Biochemist: One phenylalanine on a target helix has a whole cluster of binder side chains around it. The target is a DinB family protein from Clostridium botulinum, and the binder is a 63-residue minibinder.

Target: MLGEFLETYKANRQLTYDILNQLSDEELKKAWTRPGLNSFVKNIKEMISVENAFITAIDNEDMSFDNVPDVFDFSGDLNRDKLLDGLKESDERLEKCINNIKGNKVIKWYDISIALETHLTNLIAHEVFHQGMMAMALYQFGIDIPKSWMESWALPQTIK

Starting binder: SERLQELVDKAANEPLTVDQLFDLFAEFADVLFEESENAGHPTPENFRFMRDFMTAFFKKLRS

This is the structural model for those sequences.
């Protein structure tokens, strides 16, 4: 059910807002001790970019990570306000996209095709995966786990 | 990949502390990113493993 998907996605997004609003500007930009997407800023930017790619794939019925539209301007300093704006704009785009769907869709993912439901489940999986990476960083730096994350993820609070 | 499936199976079936579960998550993330980079893009299989791992991960955390 697409309405249930949107409710789940919005509830999960609130967790991302909670961490984004709790962290200091320094914590947001602090480099983690792993390769790849190694800061909170980079992980949240990735979530915005991938969400927009998933939305475009619904409209085109074709998934491409090479043609992610420039829906949000990531130039300049990526601070809390830019990330909040990016998340809000992308979620509004997703909701409009979902509300305009007029039946079952099949999305081509390179050499295979998947049902729309699987496509949307993949988006949620991507969101929670990056939240998991951020949870690892909270433990690594001893940053307090947000109360909403302790409840939703059943996480113990950081020590010290 | 066979390595990603092994990590999913560990998350689902082994008794793990929270610390051990996140160590497993870190390894899963490293392997996932390496496979995606080698393919030149995220693959449908990468997302399937992501679904499977995160499902097992959450179930373990809440157990």
């Amino acid at each position: 059910m697409l309405g249930e998907f949107l409710e789940t996605y919005k509830a999960n997004r609130q967790l991302t807002y909670d961490i984004l609003n709790q962290l200091s500007d320094e914590e947001l930009k602090k480099a983690w001790t792993r390769p790849g997407l190694n800061s909170f800023v980079k992980n949240i930017k990735e979530m915005i970019s991938v969400e927009n790619a998933f939305i475009t794939a619904i409209d085109n019925e074709d998934m491409s990570f090479d043609n992610v539209p420039d829906v949000f301007d990531f130039s300049g300093d990526l601070n809390r306000d830019k990330l909040l704006d990016g998340l809000k704009e992308s979620d509004e785009r997703l909701e409009k996209c979902i509300n305009n769907i007029k039946g079952n869709k099949v999305i081509k993912w390179y050499d295979i095709s998947i049902a729309l439901e699987t496509h949307l489940t993949n988006l949620i999986a991507h969101e929670v995966f990056h939240q998991g990476m951020m949870a690892m960083a909270l433990y690594q730096f001893g940053i307090d786990i947000p109360k909403s994350w302790m409840e939703s993820w059943a996480l113990p609070q950081t020590i010290k | 990949s066979e390595r990603l499936q092994e990590l999913v199976d560990k998350a689902a079936n082994e008794p793990l502390t929270v610390d051990q579960l996140f160590d497993l998550f870190a390894e899963f993330a490293d392997v996932l990113f390496e496979e995606s980079e080698n393919a030149g893009h995220p693959t449908p299989e990468n997302f399937r493993f992501m679904r499977d791992f995160m499902t097992a991960f959450f179930k373990k955390l809440r157990s």

Structural biologist: That is the target's F129, shared between binder helices 2 and 3. Every structure and outcome here is a computed prediction, with no assay behind it. Each candidate makes changes to the baseline, the best binder so far.

Biochemist: Would K10R, V18D, F33E and M54A together be a gain or a loss for binding?

Structural biologist: Neither is predicted, so the baseline stays. The pose shifts, D18 loses the target's P156, E33 leaves its F129 and M133, and A54 keeps only its V128. Position 10 makes no steady contact either way. New contacts elsewhere may compensate.

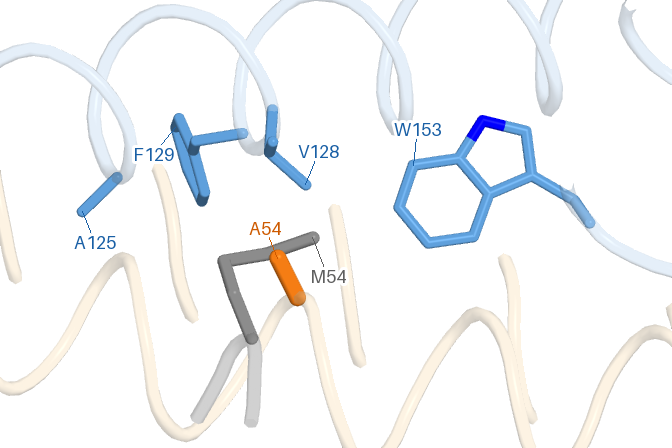
M54A near target V128 and F129, with the old side chain gray, the new one orange and target residues blue. Dashes in these pictures mark polar contacts in a single prediction; the text counts only contacts that most of the models share.

Biochemist: Would one expect D30A to bind less well than the baseline?

Structural biologist: Yes, weaker binding is predicted. Alanine has no charge to sustain the salt bridge with target R34, which probably explains the cost.

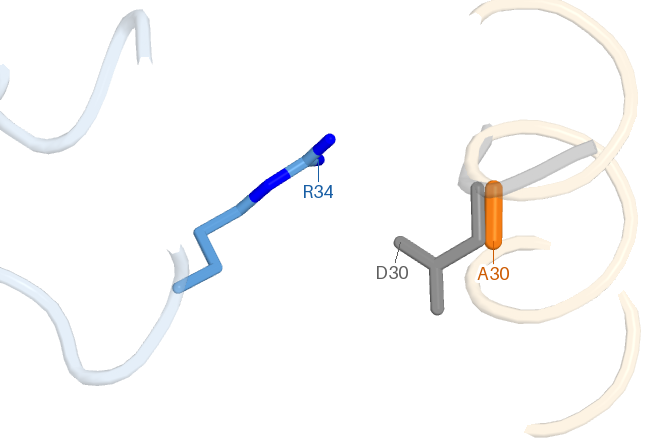
D30A beside target R34.

Biochemist: Judge F28Y, F33Y, P44E and R62E together: does binding drop?

Structural biologist: Yes, predicted binding drops. Y28 stays on target F129, but Y33 trades F129 and M133 for the target's G36. E44 adds a hydrogen bond to target N122, while E62 loses one to the backbone of target S152. No single change can be blamed.

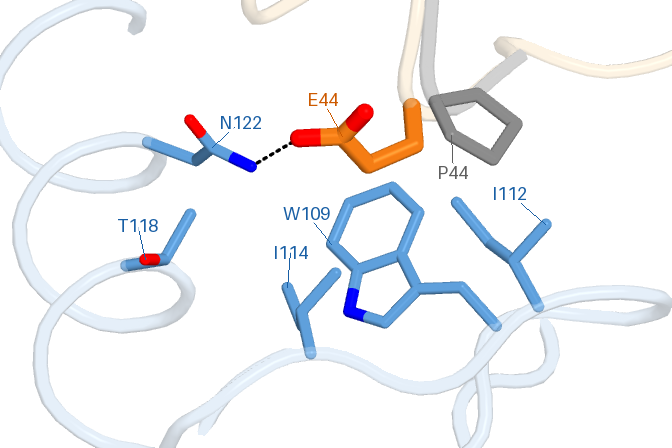
P44E among target W109, I112, I114 and N122.

Biochemist: Does F22L hold the target more tightly?

Structural biologist: Seemingly not; its modelled grip loosens greatly. Phenylalanine in helix 2 spans target A135, M136, Y139 and L155, whereas leucine reaches only M136 and Y139. I infer that a broad ring covers this surface better than a branched chain.

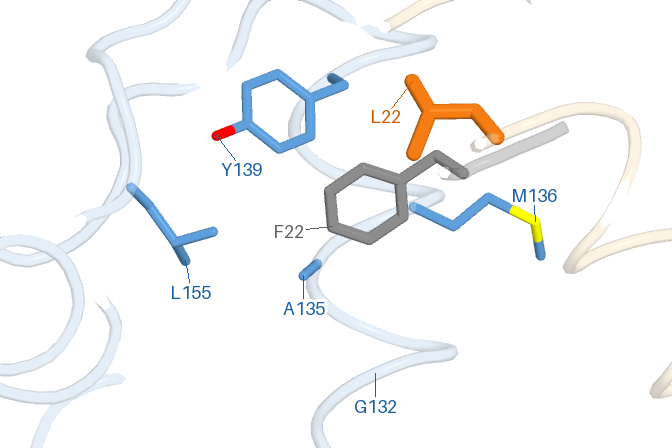
F22L near target A135, M136, Y139 and L155.

Biochemist: Should I expect F47L to leave binding intact, or alter it?

Structural biologist: Expect it to get far worse. This helix 3 ring sits among target F54, F65, W109, N122 and H126, and leucine loses F65 and N122. The largely aromatic pocket probably needs a ring to fill it.

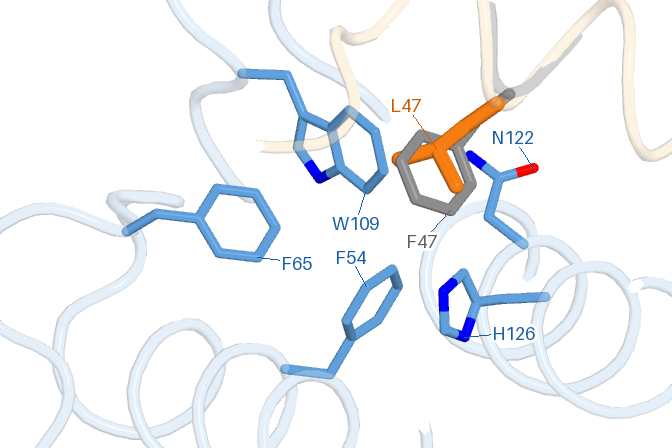
F47L among target F54, F65, W109, N122 and H126.

Biochemist: Would N46M hurt how the binder sticks?

Structural biologist: No, it should help, by the prediction, and it becomes the baseline. Neither side chain at this helix 3 position touches the target steadily. Binder V18 and D19 gain contacts with target I159 and K160, but the link to M46 is unexplained.

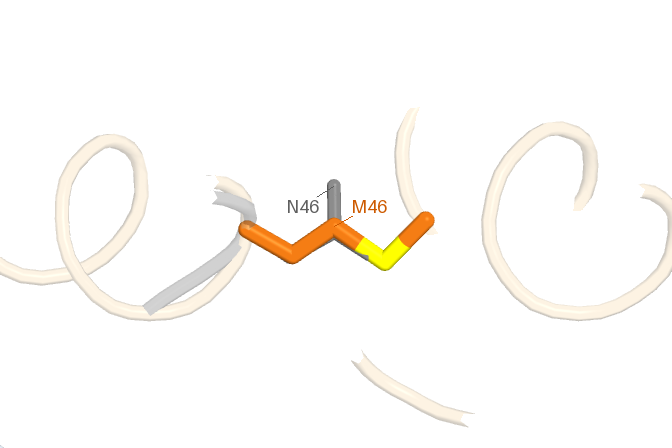
N46M, with no target residue close enough to draw.

Biochemist: Are V18A, A26D, F47N and F58E together a gain or a loss?

Structural biologist: A large predicted loss, and the binder cannot be placed reliably, so its new contacts are unknown. Polar groups replace the rings that met the target's W109 pocket and its V128 and W153. That plausibly costs hydrophobic burial, though the other changes may contribute.

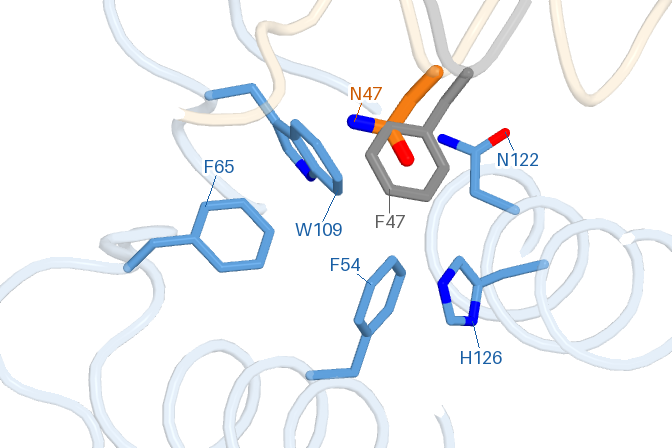
F47N with target F54, F65, W109 and H126.

Biochemist: Is weaker binding predicted with D19W, F25T, P44L and L61I?

Structural biologist: Yes, much weaker binding is predicted. Small, polar T25 gives up the ring's hold on target F129, G132, M133 and M136. W19 swaps a salt bridge with target K160 for contact with Y139, I61 loses target W153, and L44 adds target I114. I suspect F25T, but it isn't isolated.

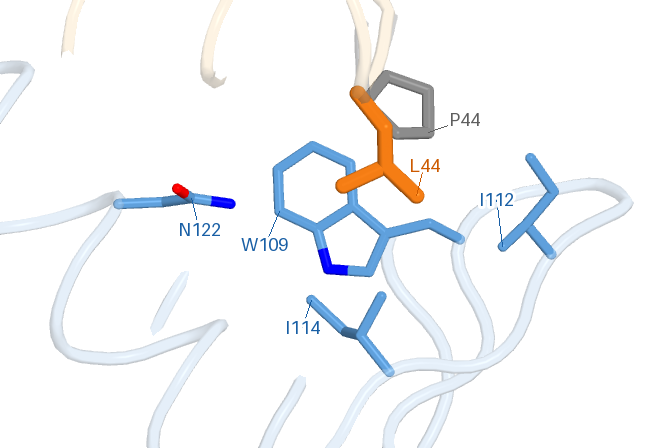
P44L beside target W109, I112 and I114.

Biochemist: Judge F22K: does binding drop?

Structural biologist: Yes, computed binding drops steeply. Lysine, like leucine, keeps target M136 and Y139 but misses A135 and L155. A flexible, charged chain seems no better a substitute for the ring.

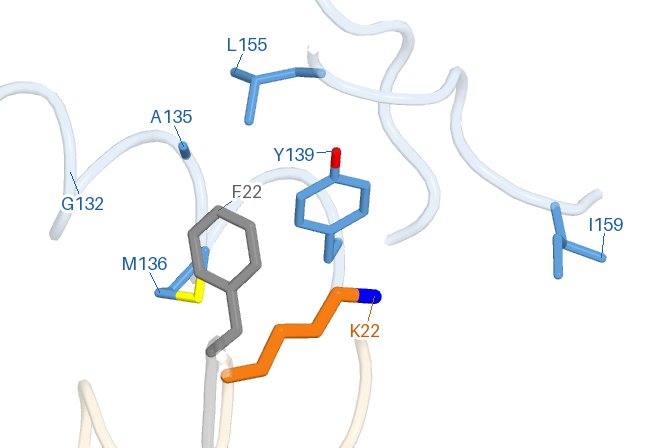
F22K near target A135, M136, Y139 and L155.

Biochemist: Does A29L tighten the hold?

Structural biologist: Seemingly not; the predicted hold is much looser. Leucine in helix 2 keeps target F129 and adds M133, but the pose shifts, and binder V18 and D19 lose contacts with the target's tail. The extra bulk may fit poorly in this baseline.

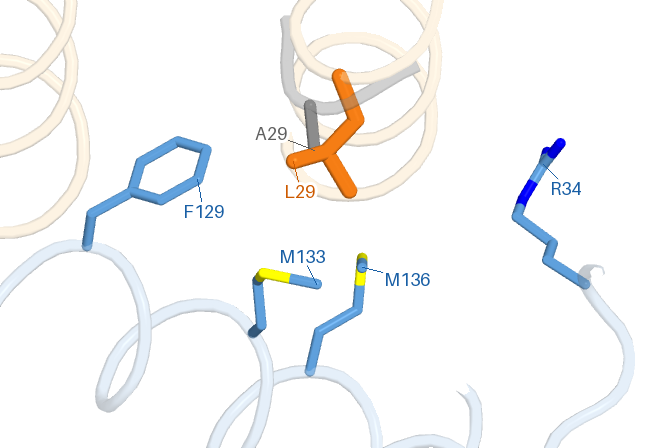
A29L beside target F129 and M133.

Biochemist: Should I expect A29L with R51G, M54A and R62A to leave binding intact?

Structural biologist: Expect a shift for the better; all four join M46 in the baseline. L29 again meets target F129 and M133, and A54 retains the target's V128 and F129. G51 and A62 give up hydrogen bonds to target N122 and S152, but A62 meets target A154, and the backbone of binder P44 now bonds to N122. The tail contacts go here too. Smaller helix 3 side chains may let the shifted pose accommodate leucine, though no one change earns the credit.

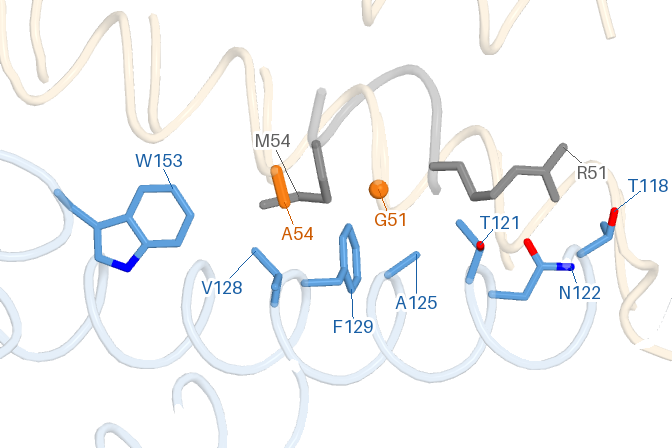
M54A and R51G near target N122, A125, V128 and F129.

Biochemist: Would L29F, L32I, M50N and F57L hurt sticking?

Structural biologist: Yes, they're predicted to hurt badly. F29 and L57 keep the same partners, but I32 loses target F129 and N50 loses target H126. Poorer hydrophobic cover around F129 is one possible cause.

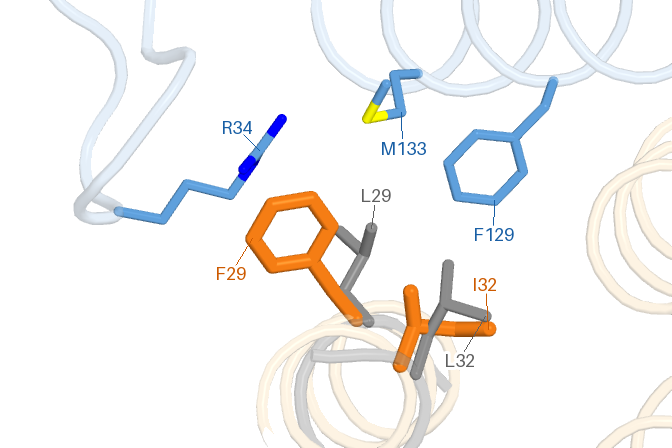
L29F and L32I near target F129 and M133.

Biochemist: Is A26E a gain or a loss?

Structural biologist: Neither, as modelled, so it isn't kept. Alanine has no steady contact here now, and glutamate forms a salt bridge with target R34. The cost of shedding water from both charges may cancel the benefit.

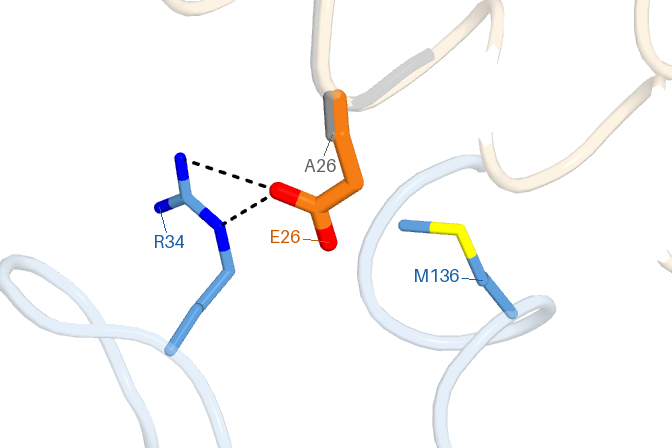
A26E near target R34 and M136.

Biochemist: Is poorer binding expected from L32I, R48Y, F58Y and A62E?

Structural biologist: Yes, far poorer binding is expected. I32 again loses target F129. Y58 gains hydrogen bonds to the target backbone at V128 and G132 but loses Q131, A135 and L155, so its hydroxyl may spoil a snug fit. Y48 only grazes target N122, as arginine does, and E62 stays on target A154. Their separate effects are unknown.

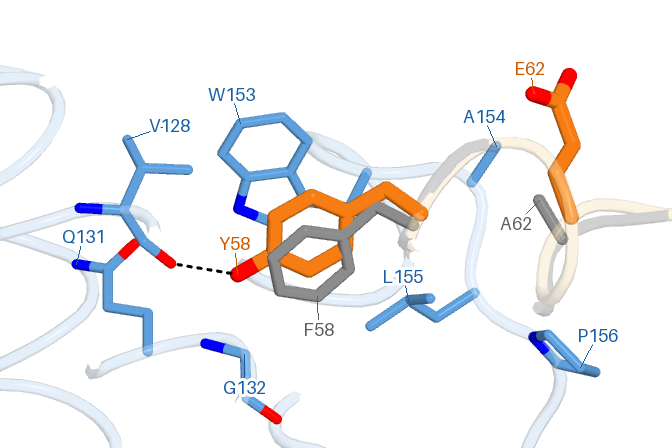
F58Y and A62E near target V128, G132, W153 and A154.

Biochemist: Judge F22Y, F25N, F57W and L61I: does binding drop?

Structural biologist: Yes, it's computed to drop. Y22 trades target Y139 for R34, and N25 loses the target's F129 and G132. W57 reaches target A135 and Y139, and I61 adds target P156, apparently without making up for the losses.

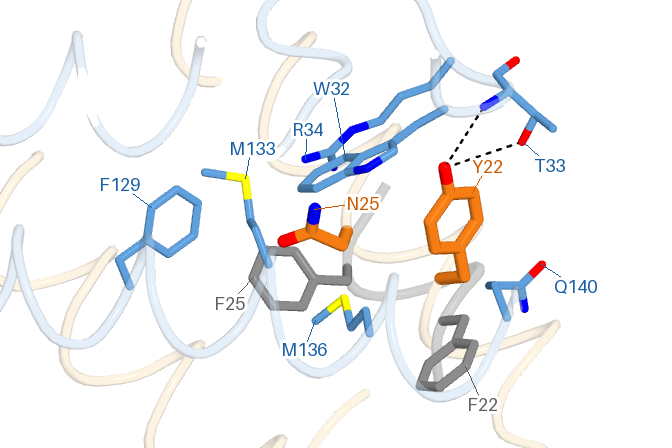
F22Y and F25N near target R34, F129, M136 and Q140.

Biochemist: Does T55V hold on more tightly?

Structural biologist: Seemingly not; its predicted grip stays similar, and threonine remains. Valine just brushes target W153 where threonine has no steady contact, probably too little to matter.

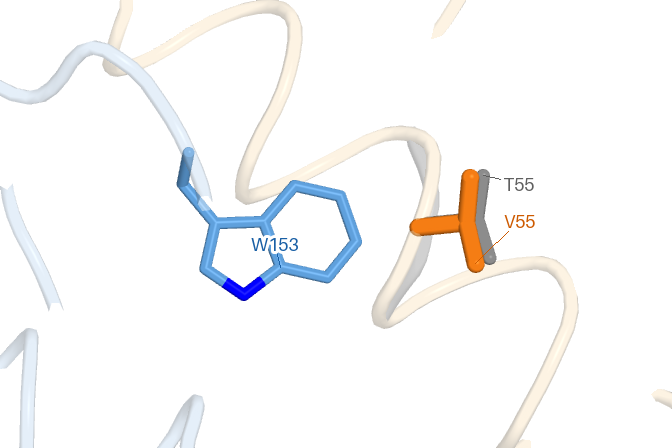
T55V beside target W153.

Biochemist: Should I expect L61V to leave binding intact?

Structural biologist: No, expect it to worsen. Valine still meets target Y139 and L155, while binder L32 loses target F129. The contacts don't fully explain this; the shorter, β-branched side chain may fit less closely or suit helix 3 less well.

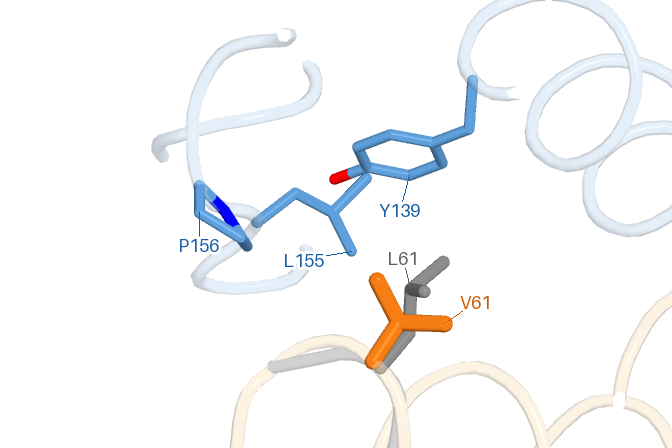
L61V near target Y139, L155 and P156.

Biochemist: Which design is best overall, and what does this target want?

Structural biologist: The one carrying A29L, N46M, R51G, M54A and R62A. It is predicted to bind far better than the start, with a confidently modelled interface.

Final binder: SERLQELVDKAANEPLTVDQLFDLFAEFLDVLFEESENAGHPTPEMFRFMGDFATAFFKKLAS

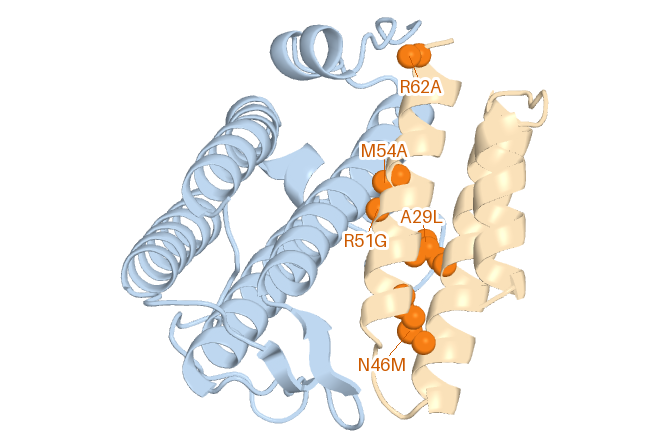
The final complex, with the target pale blue, the binder pale orange and side chains that differ from the start as orange spheres.

Structural biologist: The predictions favor a hydrophobic face anchored by phenylalanines. Single changes make the clearest case for binder F22 against target M136 and Y139, and F47 in the pocket around target W109. Grouped changes suggest keeping F25 and F58 too. Around target F129, the best design places F25, F28, L29, L32, M50 and A54, though L29 is favored only in company with the smaller residues at 51, 54 and 62.

The predictions also prefer leucine to valine at binder position 61, methionine to asparagine at 46 and, in the starting pose, aspartate to alanine at 30. Avoid shrinking the anchoring rings or making them polar, and don't assume that an added salt bridge or hydrogen bond improves predicted binding.